Researcher: The target is regucalcin from Mucilaginibacter gotjawali.

Target sequence: MADFGLGTMSHTDEPEKGSFYVLDTNHSVTKKMSNVSISNGMAWSADHKIFYYIDTPTFTVVAYDFDKKTAEISNKRIIINIPKEDGSPDGMTIDSGGMLWIAHWDGWQITRWNPDTGKKLLSIPLPAARITSCAFGGDNLEDLYITSAKIGLNNDQLASQPLAGSLFVIKNIGYKGLPAFQFGSQ

Starting minibinder sequence: MKFTITLLTGDDDDTVTIVIDYERKLVTVTVNRDGESKSAVEPLKSPSDKIQELIYEKGDIRPTLRR

This is the structural model for those sequences.
């Protein structure tokens, strides 16, 4: 099955020079947008000392201490408990204020969280049940791109969700993303 | 606080715009299709039902609601 992604992919230290790529069912890579951050259920703090990871089956976000020199992680701790009624946490990204943005499979929303307090700061509803990822994009990383899926929806569900699988955009959302962290980049 | 959500499509003539207004507790959905614009306003609870209903009327598809 093709993986769909929304994010910034860069082989340099230039934080604003990423592109969005989609891998479809024939495994071709198509550039769809530029200047987007990568979202994949992982995020690093701005100083790269903390690695955040979504543990979907447990409905938690965990944090690890991250050693940039060795890529080793340690000191696992649960920092966010996601209510089951919010929908399964899937993709995640981080904004420049250090807050985590989470897409919710079967949750009809993206949410913003404070990783230091574990509190939900914001919910943005969307007209598709299966929200899969979100990432900041645009020239200044001030636009939020949001992916959704129609995979696994039966015919009645597909008929009731005409926007399932759509790519949603919130331009000038009022928050700014961080450039994607590229371990091993030259 | 407001958020404007749009669909990123390859066809600029047909658009769906969703404005979520947290101060007024309203969601406004605007559908532009074939040069015609229609809008609906709903309370901010769950915009999915009304958004889908409006789109279905434009797309000639009966919705089956799911929770």
């Amino acid at each position: 099955m093709a993986d769909f992604g929304l994010g910034t992919m860069s082989h340099t230290d230039e934080p604003e020079k990423g592109s969005f790529y989609v891998l479809d069912t024939n495994h071709s890579v198509t550039k769809k947008m530029s200047n987007v951050s990568i979202s994949n259920g992982m995020a690093w703090s701005a100083d790269h000392k903390i690695f955040y990871y979504i543990d979907t089956p447990t409905f938690t976000v965990v944090a690890y201490d991250f050693d940039k020199k060795t890529a080793e992680i340690s000191n696992k701790r649960i920092i966010i408990n996601i209510p089951k009624e919010d929908g399964s946490p899937d993709g995640m990204t981080i904004d420049s204020g250090g807050m985590l943005w989470i897409a919710h499979w079967d949750g009809w929303q993206i949410t913003r969280w404070n990783p230091d307090t574990g509190k939900k700061l914001l919910s943005i509803p969307l007209p598709a049940a299966r929200i899969t990822s979100c990432a900041f994009g645009g020239d200044n990383l001030e636009d939020l791109y949001i992916t959704s899926a129609k995979i696994g929806l039966n015919n009645d569900q597909l008929a009731s969700q005409p926007l399932a699988g759509s790519l949603f955009v919130i331009k000038n959302i009022g928050y700014k993303g961080l450039p994607a962290f590229q371990f091993g980049s030259q | 606080m407001k958020f404007t959500i749009t669909l990123l499509t390859g066809d600029d003539d047909d658009t769906v715009t969703i404005v979520i207004d947290y101060e007024r507790k309203l969601v406004t959905v605007t559908v532009n299709r074939d040069g015609e614009s229609k809008s609906a306003v709903e309370p901010l609870k769950s915009p999915s039902d009304k958004i889908q209903e409006l789109i279905y009327e434009k797309g000639d598809i009966r919705p089956t609601l799911r929770r």

Modeller: All structures and outcomes here are a model's predictions, plausible but unconfirmed by measurement.

Researcher: Round 1 makes Phe3Tyr+Ile51Leu in the binder. Phe3, on the first strand, packs against target Leu122, Ile124, Ile170, Ile173 and Tyr175; helix residue Ile51 grazes target Pro127. Is affinity gained or lost?

Modeller: Predicted affinity falls sharply, and no reliable pose emerges. Either mutation, or their combination in this setting, could be responsible. The starting design remains the parent.

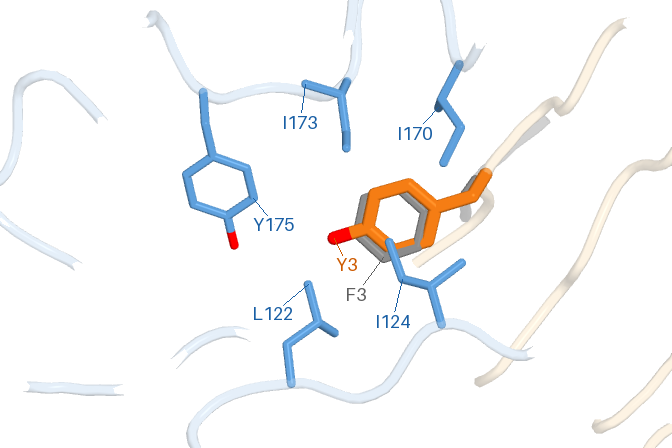
Phe3Tyr beside target Leu122, Ile124, Ile170, Ile173 and Tyr175, with the old side chain gray, the new one orange and target residues blue. Each close-up shows one of several predicted models, with close polar atoms joined by dashes; the text counts only contacts that most of the models share.

Researcher: Round 2 is Tyr22Phe. This loop tyrosine touches target Leu122 and hydrogen-bonds to the backbone of Ser123. How does the variant fare?

Modeller: Far worse in the prediction, without a credible pose. Only the hydroxyl is removed, so its hydrogen bond probably helps anchor this parent.

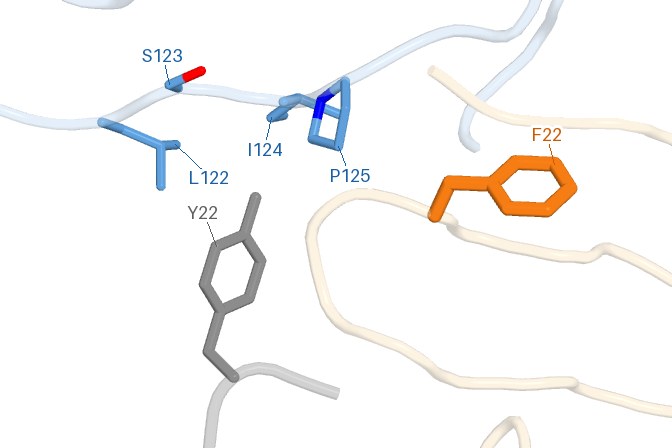
Tyr22Phe, overlaid on the parent's pose, near target Leu122 and Ser123.

Researcher: Round 3 pairs Leu7Ala+Ile51Leu. Leu7, on the first strand, meets target Leu163, Ser166 and Phe168, while Ile51 skims Pro127. What is the impact on binding?

Modeller: Positive, most likely, and this becomes the parent. Ala7 retains target Leu163 and Phe168, and Leu51 settles against Pro125, although the binder's Ser48 and Gln52 lose contacts. A smaller residue 7 may let the strand sit more comfortably, but neither mutation can take sole credit.

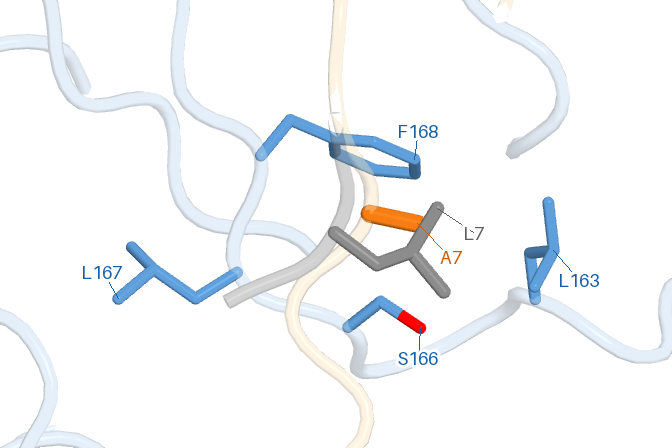
Leu7Ala beside target Leu163, Ser166 and Phe168.

Researcher: Round 4 is Ile5Met+Ile18Val. Ile5, on the first strand, contacts target Leu126, Phe168 and Ile170; Ile18, on the second, rests on Pro127. Is this worse than the parent?

Modeller: Yes, much worse by prediction. Met5 loses target Phe168 and Val18 hardly reaches Pro127. Thinner hydrophobic packing probably outweighs the contacts that the binder's Pro47 and Leu51 gain.

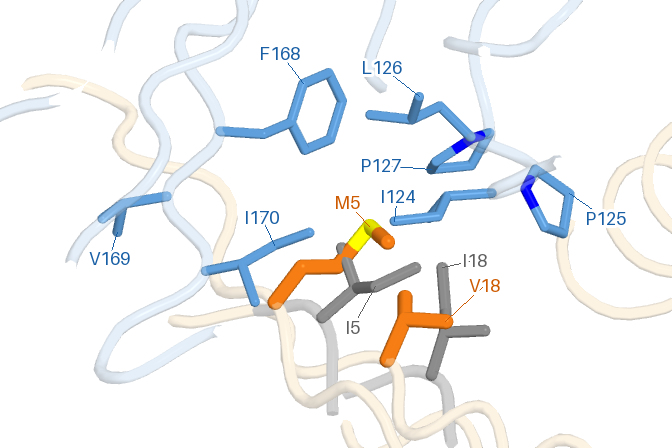
Ile5Met+Ile18Val near target Leu126, Pro127, Phe168 and Ile170.

Researcher: Round 5 brings Phe3Leu+Lys50Arg. Phe3 fills its hydrophobic patch on the target, and loop residue Lys50 has no lasting contact. Could the hold tighten?

Modeller: No, the predicted hold stays similar, so the parent stands. Leu3 touches only target Ile124, Arg50 stays unengaged, and the binder's Leu51 adds target Leu126. The ring's broad coverage seems dispensable.

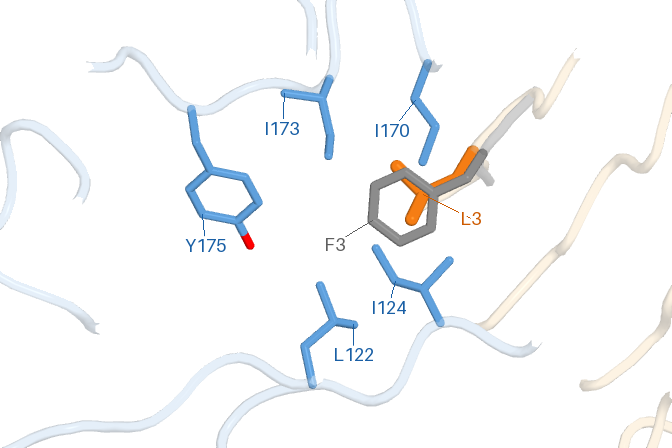
Phe3Leu beside target Leu122, Ile124, Ile170, Ile173 and Tyr175.

Researcher: Round 6 is Ile5Leu+Leu51Glu. Ile5 lies against target Leu126, Phe168 and Ile170, and Leu51 against Pro125. Does affinity rise or fall?

Modeller: It is predicted to fall steeply, with no trustworthy pose. Glutamate puts a charge against a nonpolar surface, and leucine favors strands less than isoleucine does. Either could hurt.

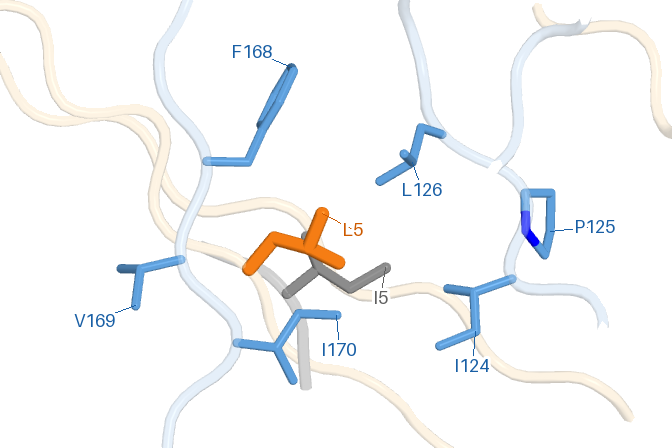
Ile5Leu near target Leu126, Phe168 and Ile170.

Researcher: Round 7 combines Ala7Val+Ile18Val. Ala7 touches target Leu163 and Phe168, and Ile18 touches Pro127. How does it compare?

Modeller: It fares worse in the model. Val7 reaches the same partners as alanine, while Val18 loses target Pro127, though the binder's Leu8 picks up target Tyr145. Both Val18 variants weaken the proline contact, suggesting that isoleucine's extra carbon matters.

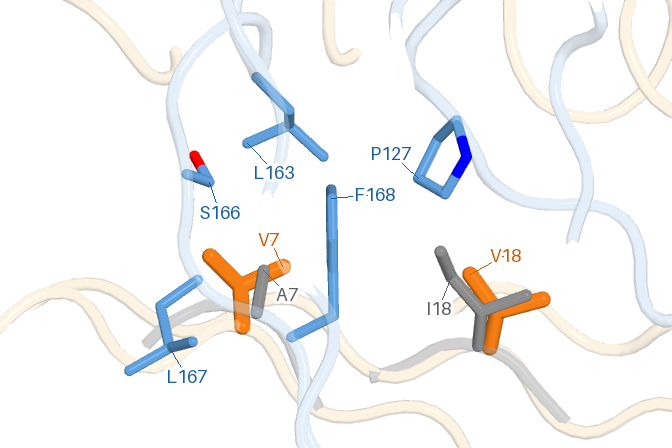
Ala7Val+Ile18Val near target Pro127, Leu163 and Phe168.

Researcher: Round 8 is Ser39Thr+Arg62Trp, on the fourth strand and in a loop near the binder's end. Neither original residue steadily touches the target. What is the effect?

Modeller: Probably positive, and both carry forward. Trp62 packs against target Leu163, while Thr39 stays off the interface. The binder's Leu51 adds target Leu126 and Pro127, and its Tyr56 loses Pro162. Covering a leucine with the large ring plausibly helps, though threonine might also steady its strand.

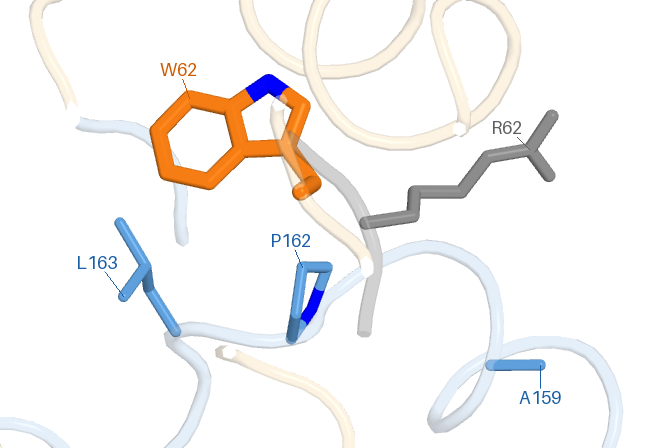
Arg62Trp beside target Ala159, Pro162 and Leu163.

Researcher: Round 9 tries Ile5Val+Gln52Met. Ile5 has its three hydrophobic partners; helix residue Gln52 touches target Trp108 and hydrogen-bonds to Ser160. Is binding worse?

Modeller: No, it is predicted to be equivalent, and the parent stays. Val5 keeps all three partners, perhaps because it branches like isoleucine. Met52 moves to target Pro125, Leu126 and Pro127, but the binder's Leu51 and Trp62 lose contacts, so the changes may cancel.

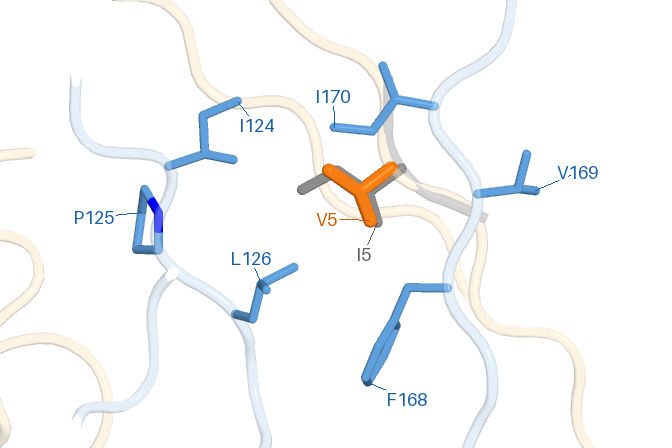
Ile5Val near target Leu126, Phe168 and Ile170.

Researcher: Round 10 is Gly10Trp+Tyr22Leu, both in loops. Gly10 has no stable contact, and Tyr22 bonds to the target's Ser123 backbone. Might it grip more tightly?

Modeller: No, a looser hold is expected. Neither new residue engages the target, and the binder's Phe3 loses target Tyr175. Removing the hydroxyl may again be costly, as may losing glycine's flexibility.

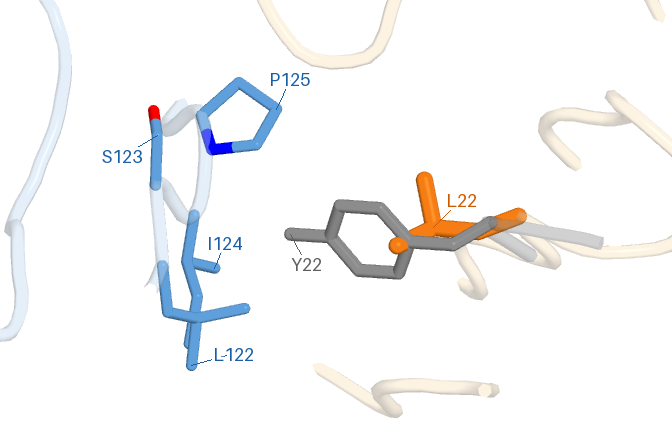
Tyr22Leu near target Leu122 and Ser123.

Researcher: Round 11 is Ala7Leu+Ile55Glu. Ala7 sits against target Leu163 and Phe168, and helix residue Ile55 against Pro127. Is affinity lost or gained?

Modeller: A large loss is predicted, with no dependable pose. Leucine may crowd the strand, and glutamate would be costly to bury against proline.

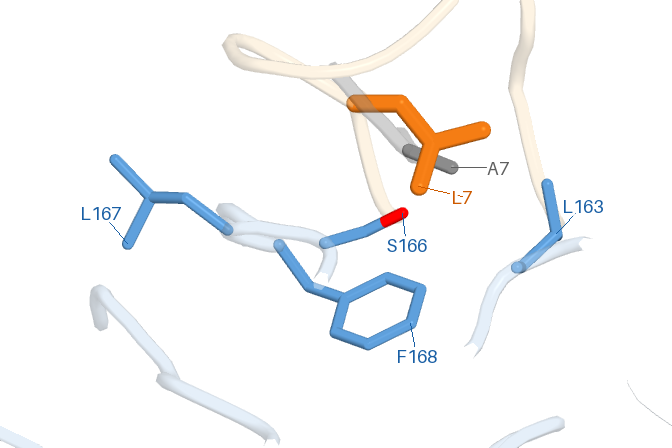
Ala7Leu beside target Leu163 and Phe168.

Researcher: Round 12 makes Thr6Leu+Ile55Trp. Thr6 forms a backbone hydrogen bond with target Val169, and Ile55 contacts Pro127. How does that fare?

Modeller: About equally in the prediction, so neither is kept. Leu6 preserves the bond, which needs no particular side chain. Trp55 covers target Trp108, Pro125, Leu126 and Pro127, and bonds to the Leu126 backbone. However, the binder's Leu51 shifts from Leu126 and Pro127 to Trp108 and Gln109, so one side chain may simply displace another.

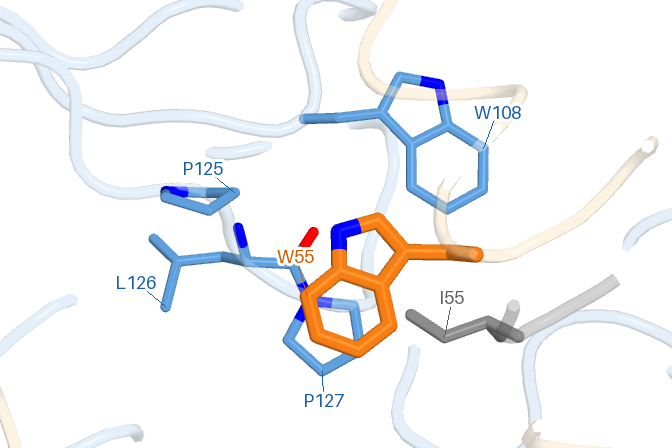
Ile55Trp near target Trp108, Pro125, Leu126 and Pro127, with the parent overlaid on the new pose.

Researcher: Round 13 is Phe3Tyr alone. Phe3 still contacts target Leu122, Ile124, Ile170, Ile173 and Tyr175. How would you describe the impact?

Modeller: Most likely positive, giving a new parent. Tyr3 keeps only target Ile124 and Ile173. The binder's Tyr56 gains packing with target Pro127 and Gln161 and a hydrogen bond to the Pro127 backbone, while its Tyr22 loses the Ser123 bond. The benefit may therefore be indirect. Both round 1 mutations are now present, so their effect appears to depend on the surrounding sequence.

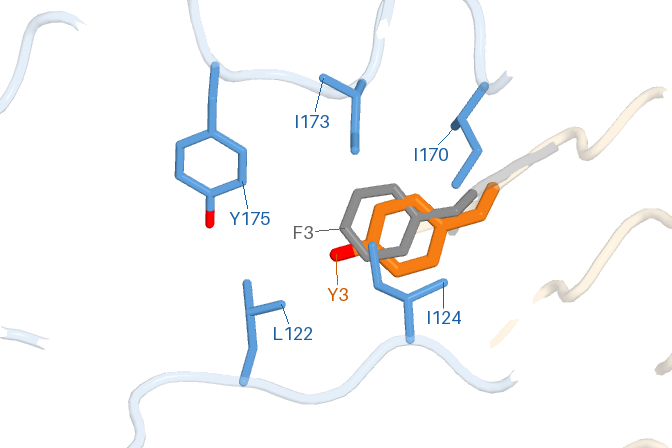
Phe3Tyr beside target Leu122, Ile124, Ile170, Ile173 and Tyr175.

Researcher: Round 14 is Leu8Met+Ile55Ala. Leu8 pairs its backbone with target Leu167 and packs against Leu167 and Val169; Ile55 rests on Pro127. Is this a worse binder?

Modeller: Yes, far worse as modelled. Met8 keeps target Leu167 but loses Val169, Ala55 merely brushes Trp108 and Ser160, and the binder's Tyr56 gives up its recent gains. Reduced hydrophobic coverage is a likely cause.

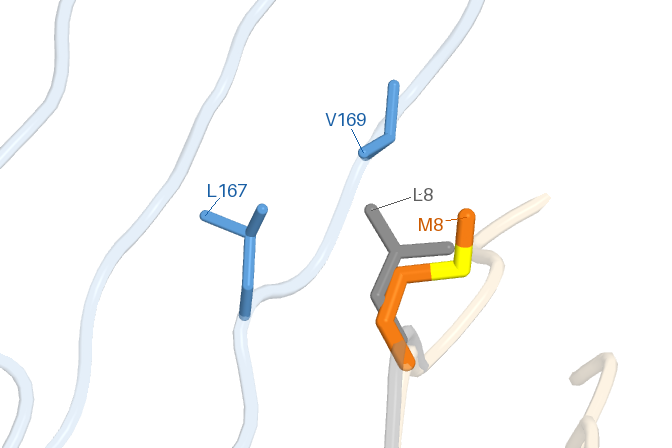
Leu8Met beside target Leu167 and Val169.

Researcher: Round 15 pairs Ala7Leu+Leu51Val. Ala7 meets target Leu163 and Phe168, while Leu51 spans Pro125, Leu126 and Pro127. Could that strengthen the hold?

Modeller: No, the predicted hold is far looser, and the pose is uncertain. Every pair that enlarges Ala7 has lost ground, consistent with crowding. Valine is also shorter than leucine and less suited to a helix.

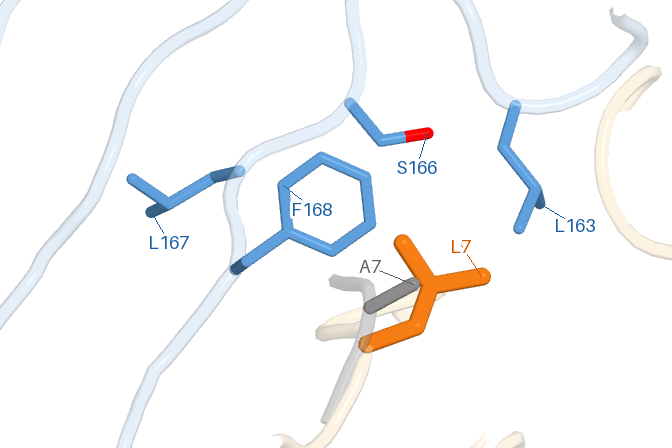
Ala7Leu near target Leu163, Ser166 and Phe168.

Researcher: Round 16 is Thr4Met+Ile5Tyr. Thr4, on the first strand, grazes target Val169, Ile170 and Lys171; Ile5 packs against Leu126, Phe168 and Ile170. Does it gain or lose affinity?

Modeller: It loses heavily in the prediction, with no convincing pose. Tyrosine may be too bulky for position 5, though both mutations also remove strand-favoring branched residues.

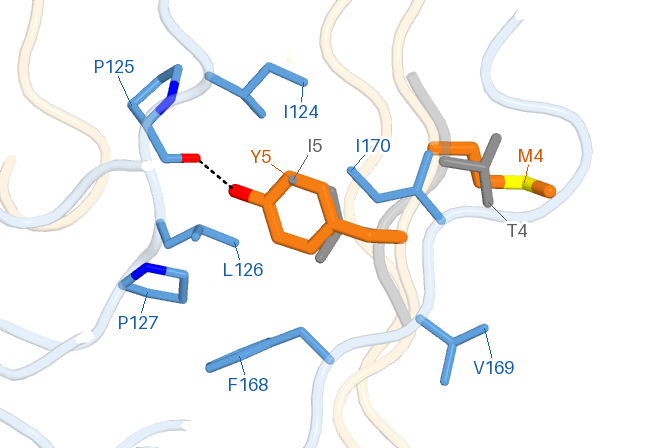
Thr4Met+Ile5Tyr near target Leu126, Phe168, Val169 and Ile170.

Researcher: Round 17 brings Leu26Thr+Glu42Lys, on the third and fourth strands. Neither position has a persistent target contact. How does the variant do?

Modeller: It is predicted to fare better and becomes the parent. Neither new residue engages the target, so contacts leave the gain unexplained. An effect on the binder's fold or charge is possible.

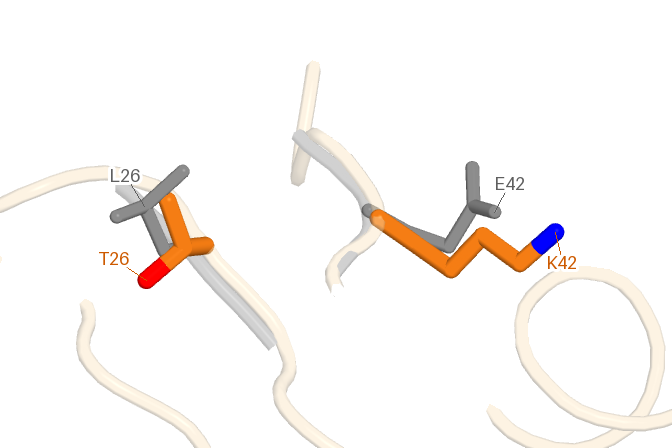
Leu26Thr+Glu42Lys, with no target residue near enough to draw.

Researcher: Round 18 is Thr6Trp+Leu51Phe. Thr6 pairs with the target's Val169 backbone, and Leu51 covers Pro125 through Pro127. What does this do to binding?

Modeller: The likely impact is strongly negative, and the parent stays. Trp6 keeps the bond and adds target Lys171, and Phe51 retains leucine's partners. But the pose shifts, and the binder's Tyr56 loses target Pro127 and Gln161. The added bulk may push the binder out of place.

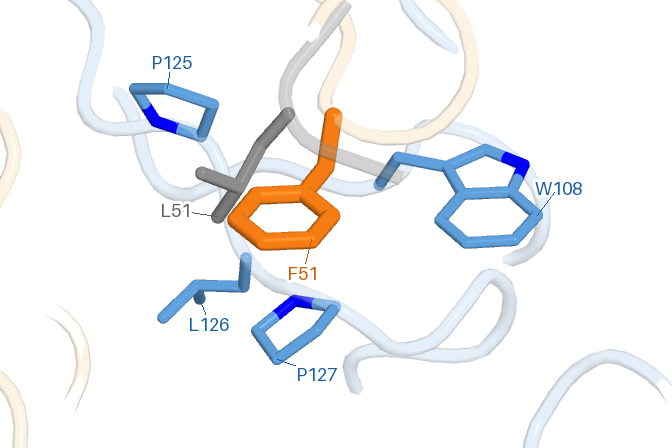
Leu51Phe near target Trp108, Pro125, Leu126 and Pro127.

Researcher: Which design is best overall?

Modeller: The round 17 design, carrying Phe3Tyr+Leu7Ala+Leu26Thr+Ser39Thr+Glu42Lys+Ile51Leu+Arg62Trp. It is predicted to bind far better than the start, with a confidently modelled interface.

Its sequence: MKYTITALTGDDDDTVTIVIDYERKTVTVTVNRDGESKTAVKPLKSPSDKLQELIYEKGDIWPTLRR

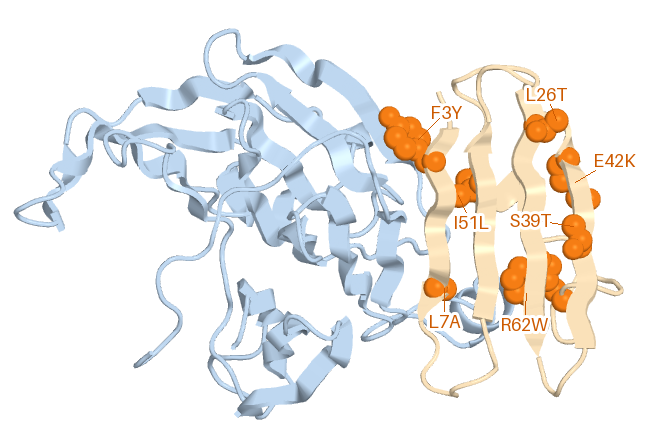
The whole final complex, with the target pale blue, the binder pale orange and side chains that differ from the start as orange spheres.

Researcher: What does this target want from a binder?

Modeller: The predictions favor a strand that pairs with the backbone of target Val169 and Leu167 through binder positions 6 and 8. Along it, they favor tyrosine at 3, isoleucine or valine at 5, a small alanine at 7 and leucine at 8, all against hydrophobic surface. The target's Pro125 to Pro127 stretch suits the binder's medium-sized nonpolar Ile18, Ile20 and Leu51, with a sizeable hydrophobic residue at 55. Binder Tyr56 supplies a hydrogen bond to the Pro127 backbone, and Trp62 covers target Pro162 and Leu163. Binder Tyr22 seems worth keeping, even though its hydrogen bond does not persist.

The predictions argue against negative charge at 51 or 55, extra bulk at 5, 7 or 51, and shortening 18, 51 or 55. Those cautions come from paired mutations, so each is an inference. Throughout, a comfortable fit appears to matter more than extra contacts.